# Minibinder design against aphid leucine-rich repeat-containing protein 51

The target was leucine-rich repeat-containing protein 51 from Aphididae, or possibly one domain of it.

Target sequence: MKSRKVPFSYKRAKPLDLSFEDLESLEPSSMRALTTGFVSSYRMLGVPAKRDGKYKTASMLLSHNRLTGDLDDIRLLVDKLFRQPDALCWLDLSHNRLTDVSDALLGFPNLSTLYLHHNLLATICVLARINQMPQLRSLTLQNNPLAEYRGYRTVVLAVLRKITRLDFVIVTDSERRLLPPAPLQTFIKN

Starting minibinder: MSVKQRFETLNILLRIGTEAQADPDKFRTREDVEAFIRRKYPEFSPRVQAMGVKGGVEMLAEQ

A model of the two together, with the target as the first chain:
């Protein structure tokens, strides 16, 4: 699939800020006030809106809510609020209650930054889904149950070969060359 | 082995590593590893559980 070029001004714009809204889901009934009314004006300083209520940004903050992992409606939300939904390149889902990485996130072809820290991701099986995101370069997974294994960074970097930043730390060439314990290596290859 | 089964096996190995880090005496024998996996991941196939036992024992022996 060919990704559409993301306007430079959208990448520089402030994120659409939906953090701290006590959201348990993104279904339309839960989001009605935010999608048909306004987000607080202080959150939108510097993010231009057109008269149709769609925002010219490529970034969204959903941190510090109570989202549990059913993000099937996230594309609908982005379609309603963003001038160019396919341009979404930065998404913060940190500090939620996510137990899985939804297939719905694969619908954003330009997603390059995804924050998932401070969630309830207990299985590294989520890496299979994350590995399908072709433009992803910056990821956080720290402070999830899956990150409790001390060597988890080496395993994540061995699976996600395109990532240049993990847990807010640049991936170095030397750590990219580290091998996980031999028993793990058997199960990492594609 | 499917992509799903590979990641299930990786998950078992990382969990064993986490448990052993928290309690170095938790896994004293192969049977301890087997019992842990059967209890924690009964939904994983017999093949995945067997590979988890093999890889887990090997990983613990390297420590």
């Amino acid at each position: 699939m060919k990704s559409r070029k993301v306007p430079f001004s959208y990448k520089r714009a402030k994120p659409l800020d939906l953090s701290f809204e006590d959201l348990e889901s993104l279904e339309p009934s839960s989001m009605r006030a935010l999608t048909t009314g306004f987000v607080s004006s202080y959150r939108m300083l510097g993010v231009p809106a057109k008269r149709d209520g769609k925002y010219k940004t490529a970034s969204m903050l959903l941190s510090h809510n109570r989202l549990t992992g059913d993000l099937d409606d996230i594309r609908l939300l982005v379609d309603k609020l963003f001038r160019q939904p396919d341009a979404l390149c930065w998404l913060d889902l940190s500090h939620n209650r996510l137990t899985d990485v939804s297939d719905a996130l694969l619908g954003f072809p330009n997603l390059s930054t995804l924050y998932l820290h401070h969630n309830l991701l207990a299985t590294i099986c989520v890496l299979a889904r994350i590995n399908q995101m072709p433009q992803l370069r910056s990821l956080t997974l720290q402070n999830n149950p899956l990150a409790e294994y001390r060597g988890y960074r080496t395993v994540v970097l061995a699976v996600l070969r395109k990532i240049t930043r993990l847990d807010f730390v640049i991936v170095t060439d030397s750590e990219r060359r580290l091998l996980p314990p031999a028993p793990l290596q058997t199960f990492i290859k594609n | 082995m499917s992509v799903k089964q590979r990641f299930e096996t990786l998950n078992i190995l990382l969990r064993i590593g986490t448990e052993a880090q928290a309690d170095p005496d938790k896994f004293r024998t192969r049977e301890d590893v087997e019992a842990f996996i059967r209890r924690k991941y009964p939904e994983f196939s017999p093949r995945v559980q067997a590979m988890g036992v093999k890889g887990g024992v090997e990983m613990l022996a390297e420590q």

All structures here were predicted, and each effect on binding was judged by computationally assessing the modelled interface rather than by experiment.

## Helix 1 and the hydrophobic surface around target I124

The first mutant carried L10->F in helix 1 of the binder, where the leucine lay against target I124, L184 and I188. It ranked worse than the starting design, which remained the incumbent. It could not be placed confidently on the target, perhaps because a rigid ring fitted this aliphatic patch less well than leucine.

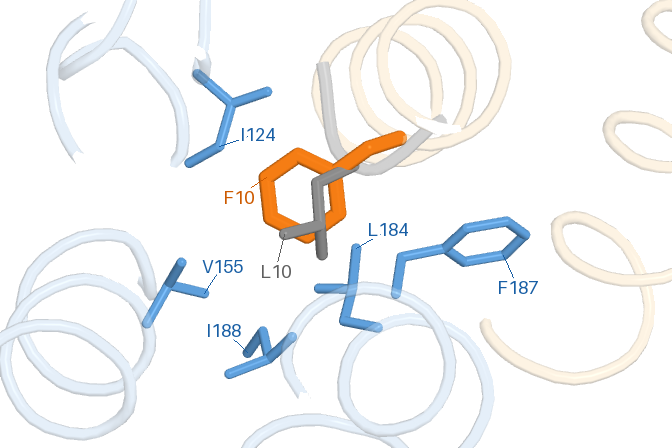
L10->F near target I124, L184 and I188, with the old side chain gray, the new one orange and target residues blue. Here and below, any dashes link polar atoms that lie close in one sampled model; some don't hold up in repeat predictions, and the text doesn't count them.

One turn along, L14->A shortened a leucine that touched target I124, Y149, V155 and L184. The ranking hardly moved, and the incumbent stayed. Alanine reached only Y149, so leucine's other contacts apparently counted for little in this design.

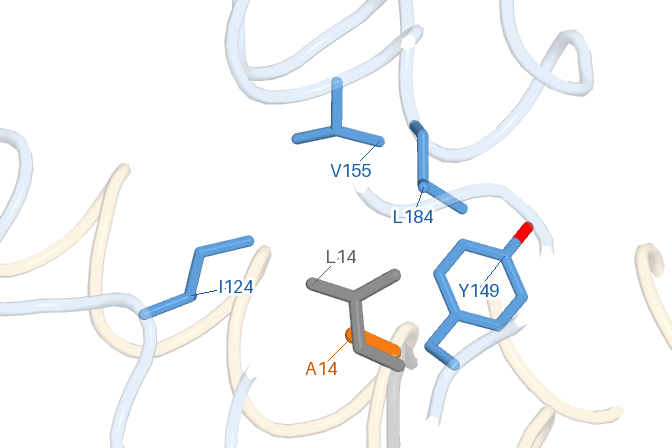
L14->A beside target I124, Y149, V155 and L184.

F7->K replaced a binder ring that rested on target C125, L127, A128 and V159. The mutation was expected to hurt and was dropped. No reliable binding arrangement emerged, plausibly because these uncharged residues offered lysine no compensation for the loss of the ring.

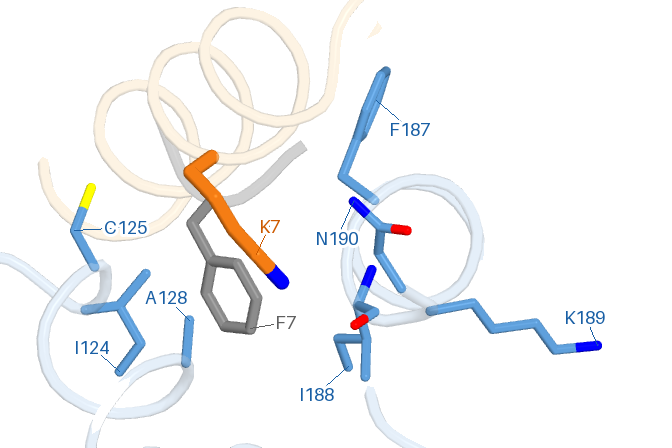
F7->K with target I124, C125, A128 and F187 to N190.

F7->V put a small hydrophobic residue in place of the same ring. This mutant also ranked worse than the incumbent, and its placement was uncertain. Together, the two results suggested that the patch needed a large nonpolar surface, which valine was too short to supply.

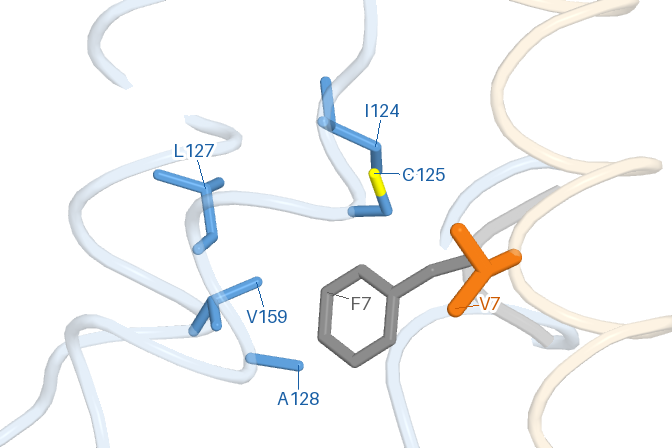
F7->V among target I124, C125, L127, A128 and V159.

## Helix 1 beside target T123 and Y149

Binder N11 touched target T123 and hydrogen-bonded to the backbone of I124. With N11->D, the design ranked better and became the incumbent. Aspartate kept that backbone bond, added hydrogen bonds to T123 and Y149, and sat against all three residues. Binder R15 also gained a hydrogen bond to Y149. A carboxylate, similar in size to the amide but a stronger acceptor, probably suited the nearby backbone NH and hydroxyl groups.

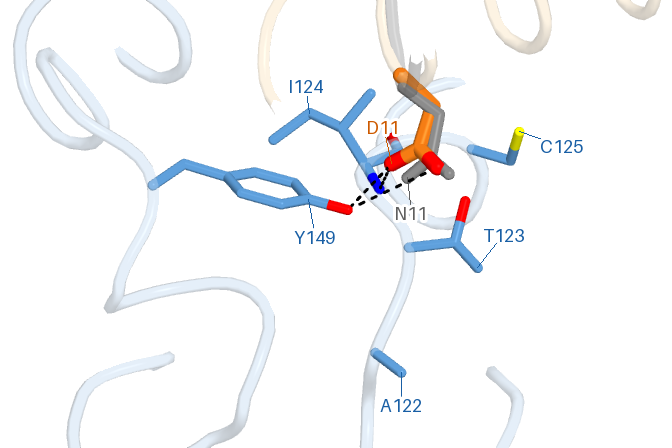
N11->D next to target T123, I124 and Y149.

L14->H introduced a polar ring where leucine met target I124, Y149, V155 and L184. It ranked level with the incumbent and was not kept. Histidine touched I124, L146 and Y149 and hydrogen-bonded to the L146 backbone. Binder D11 lost its hold on Y149 but gained a bond to the backbone of target C125, while binder L10 shifted from I124 to F187. These exchanges may have cancelled out.

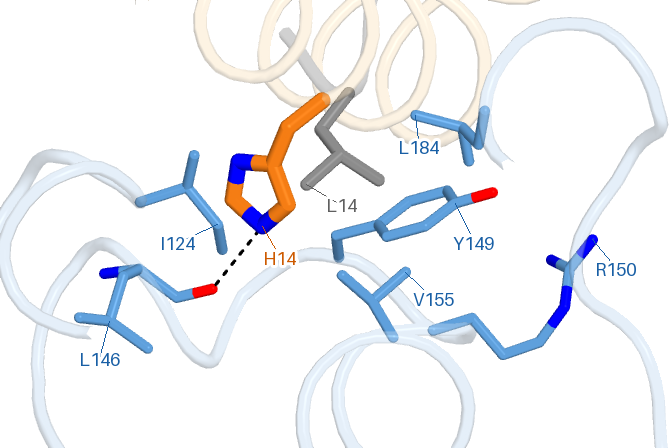
L14->H with target I124, L146, Y149, V155 and L184.

D11->M removed the carboxylate that bonded to target T123, Y149 and the I124 backbone. The mutant ranked far worse than the incumbent and gave no dependable model of the complex. Methionine is longer and a poor hydrogen-bond partner, so the site appeared to need a short polar side chain, with aspartate preferred over asparagine.

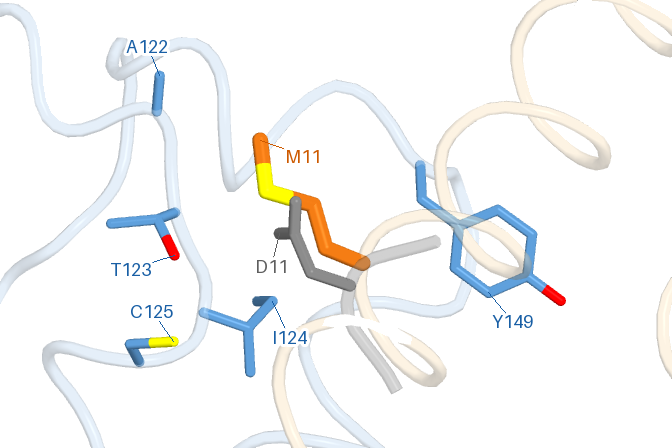
D11->M near target T123, I124 and Y149.

## Along the length of helix 1

R6->W and R15->A were made together. In the incumbent, R6 leaned on target F187, and R15 touched and hydrogen-bonded to Y149. The pair was expected to hurt greatly and was discarded. With the binder's position unresolved, neither the bulk of tryptophan nor the loss of the Y149 bond could be singled out as the cause.

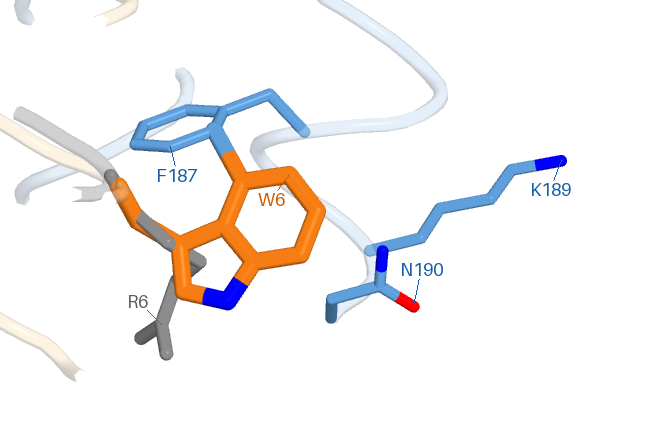
R6->W near target F187, K189 and N190.

The next mutant combined E8->L, at a glutamate touching target C125, with L14->A, at the leucine among I124, Y149, V155 and L184. It ranked far below the incumbent and could not be positioned reliably. L14->A alone had been neutral, which cast suspicion on E8->L. That earlier test predated D11, however, and the two mutations may also have been harmful only in combination.

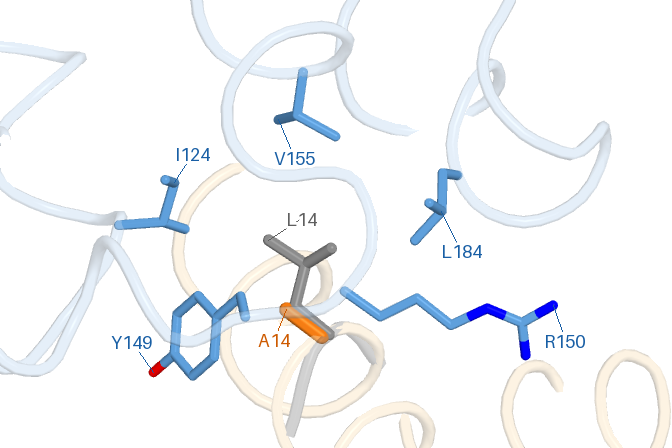
L14->A, with the mutant laid onto the earlier design's pose, beside target I124, Y149, V155 and L184.

L13->Y changed a leucine lying across target P183, L184 and F187, while Q21->R changed a glutamine next to target R150. Together they ranked far worse, leaving the incumbent in place. The model offered no trustworthy contacts. Tyrosine may have crowded the hydrophobic surface, or the new arginine may have been repelled by R150.

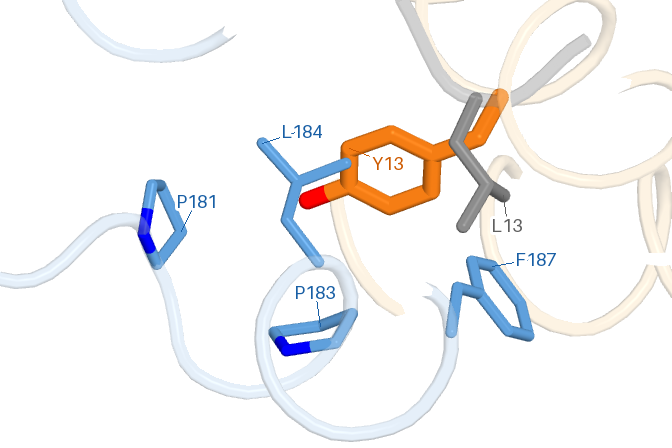
L13->Y against target P181, P183, L184 and F187.

R6->Y was paired with F7->L, altering the binder's contact with target F187 and its ring over C125, L127, A128 and V159. This mutant ranked worse and was set aside, again without a clear binding mode. The result fitted a preference for phenylalanine at position 7, although the tyrosine could equally have been responsible.

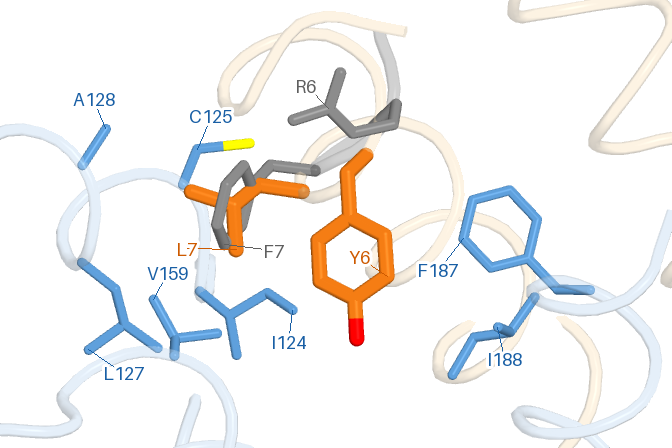
F7->L and R6->Y with target C125, L127, A128, V159, F187 and I188.

L14->F enlarged the binder side chain facing target I124, Y149, V155 and L184. It was expected neither to help nor to hurt, so leucine stayed. The ring gave up L184 and reached L146 and Y152. Binder D11 and R15 lost their hydrogen bonds to Y149, while binder Q21 gained one to the backbone of target E148. Position 14 seemed to accept quite different side chains, and the Y149 bonds appeared replaceable.

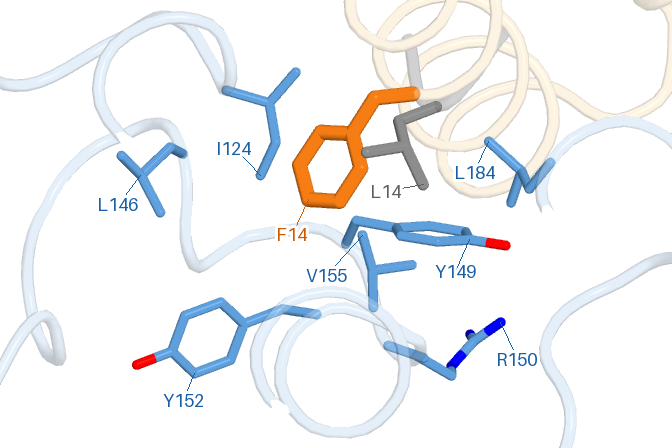
L14->F among target I124, L146, Y149, Y152, V155 and L184.

## Helix 3 and the surface around target P183

Q49->R and M59->L both lay in helix 3 of the binder. Q49 had no consistent contact with the target, and M59 only grazed P183. The double mutant ranked far better and took over as the incumbent. L59 nestled against target P181, P183 and L184, and binder E58 and E62 also settled against P183, while R49 made no lasting contact. A branched leucine may have fitted this proline-rich surface better than flexible methionine, but R49 could have helped indirectly, and neither mutation was tested alone.

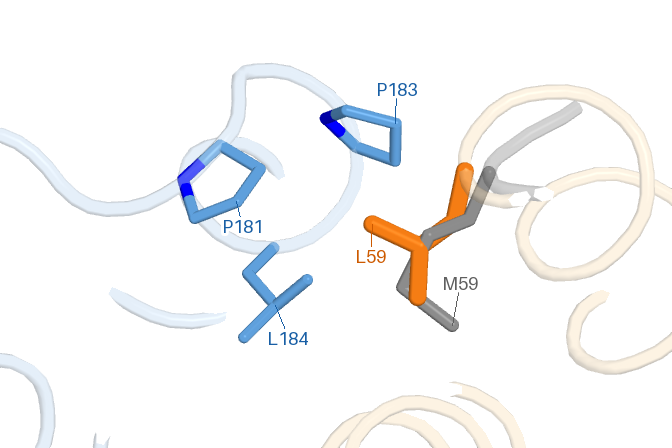
M59->L beside target P181, P183 and L184.

R6->Y came next with E62->I. In this incumbent, R6 hydrogen-bonded to the backbone of target F187 and touched N190, while E62 lay on P183. The combination ranked far worse and was not kept. Y6 touched F187 and I188 and bonded to both backbones, but I62 made no stable contact, and binder L13 and E58 also lost P183. A loosened grip around that proline may have outweighed the tyrosine's contacts, though the blame could not be divided between the mutations.

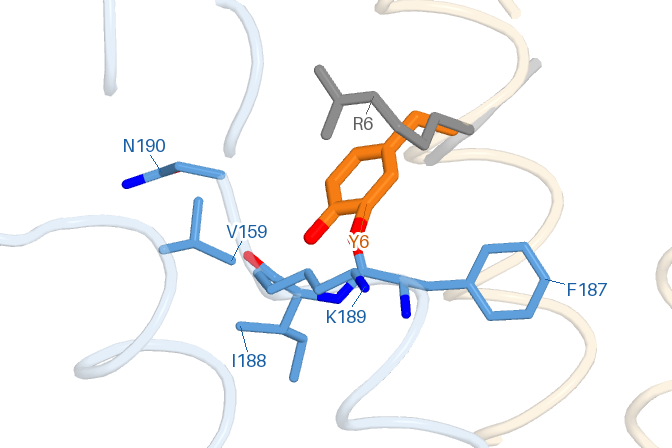
R6->Y near target F187, I188, K189 and N190.

R15->K replaced the arginine bonded to target Y149, and L59->M restored methionine where leucine covered P181, P183 and L184. The pair was expected to hurt, and the incumbent stood. K15 formed a salt bridge with target E148 instead of holding Y149, and M59 no longer reached P181. Binder D11 lost Y149 too, and binder F7 shifted from L127 to I124. The result was consistent with leucine being useful at position 59, but the lysine prevented a clean test.

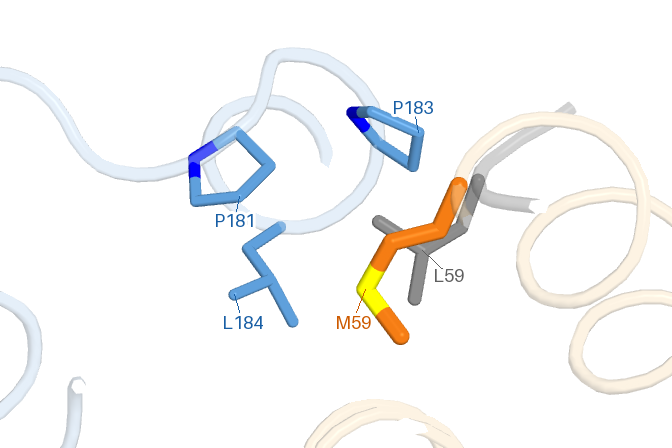
L59->M with target P181, P183 and L184.

## Helix 1 beside target R150

G17->Y added a large side chain where the binder's glycine had only brushed target R150. The mutant ranked better and became the incumbent. The ring lay against target R150, P181 and L184, although binder L13 lost contact with P183. Tyrosine probably filled vacant space, offering a flat face to arginine and proline, and replacing glycine may also have steadied the helix.

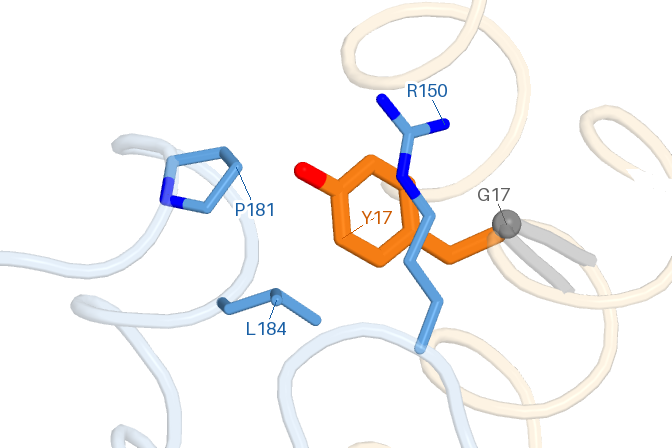
G17->Y among target R150, P181 and L184.

Y17->K exchanged that ring, with its contacts to target R150, P181 and L184, for a flexible, charged chain. It ranked far worse, so tyrosine stayed. Lysine made only glancing contact with R150 and P181, and binder R6 lost a hydrogen bond to the backbone of target I188. Lost packing and a positive charge beside R150 were both plausible causes.

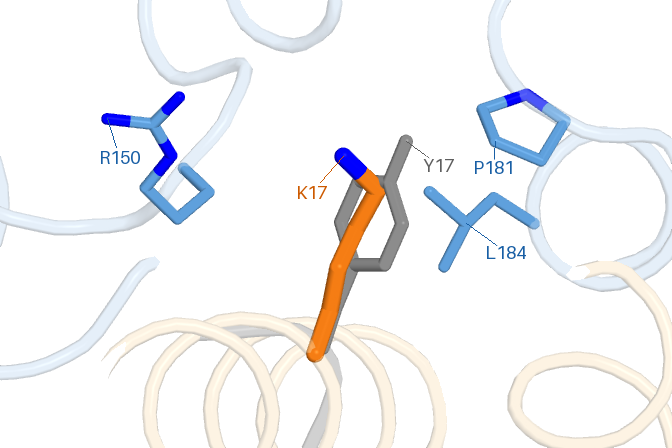
Y17->K near target R150, P181 and L184.

## The final complex

The best design overall carried N11->D, G17->Y, Q49->R and M59->L. It ranked far better than the starting design, and its interface was predicted with confidence.

Final minibinder: MSVKQRFETLDILLRIYTEAQADPDKFRTREDVEAFIRRKYPEFSPRVRAMGVKGGVELLAEQ

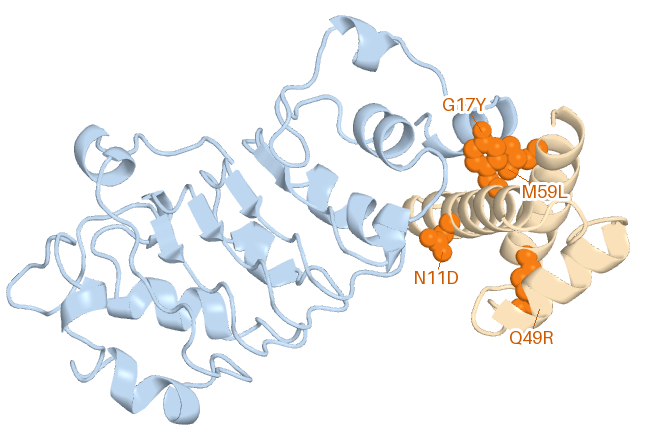
The whole final complex, with the target pale blue, the binder pale orange and the side chains that differ from the start as orange spheres.

## What the target wants from a binder

The predictions favored a helix with well-fitted hydrophobic side chains and a short polar anchor. Binder position 7 did best with phenylalanine over target C125, L127, A128 and V159, and position 10 with leucine against I124, L184 and I188. Position 11 favored aspartate, bonding to target T123, Y149 and the I124 backbone. Position 17 favored tyrosine against target R150, P181 and L184. Position 14 was permissive despite its many contacts, accepting alanine, histidine or phenylalanine as single mutations without gain.

Evidence from paired mutations was less direct. It favored leucine at binder position 59, alongside R49, to cover target P181, P183 and L184. It also supported keeping binder R6 by the backbone of target F187 to K189, L13 on L184 and F187, R15 by Y149, Q21 by R150 and E62 by P183, as well as E8.

The predictions argued against lysine or valine at binder position 7, phenylalanine at 10, methionine at 11 and lysine at 17. Aromatic residues at position 6 appeared only in pairs that ranked worse, so they also called for caution.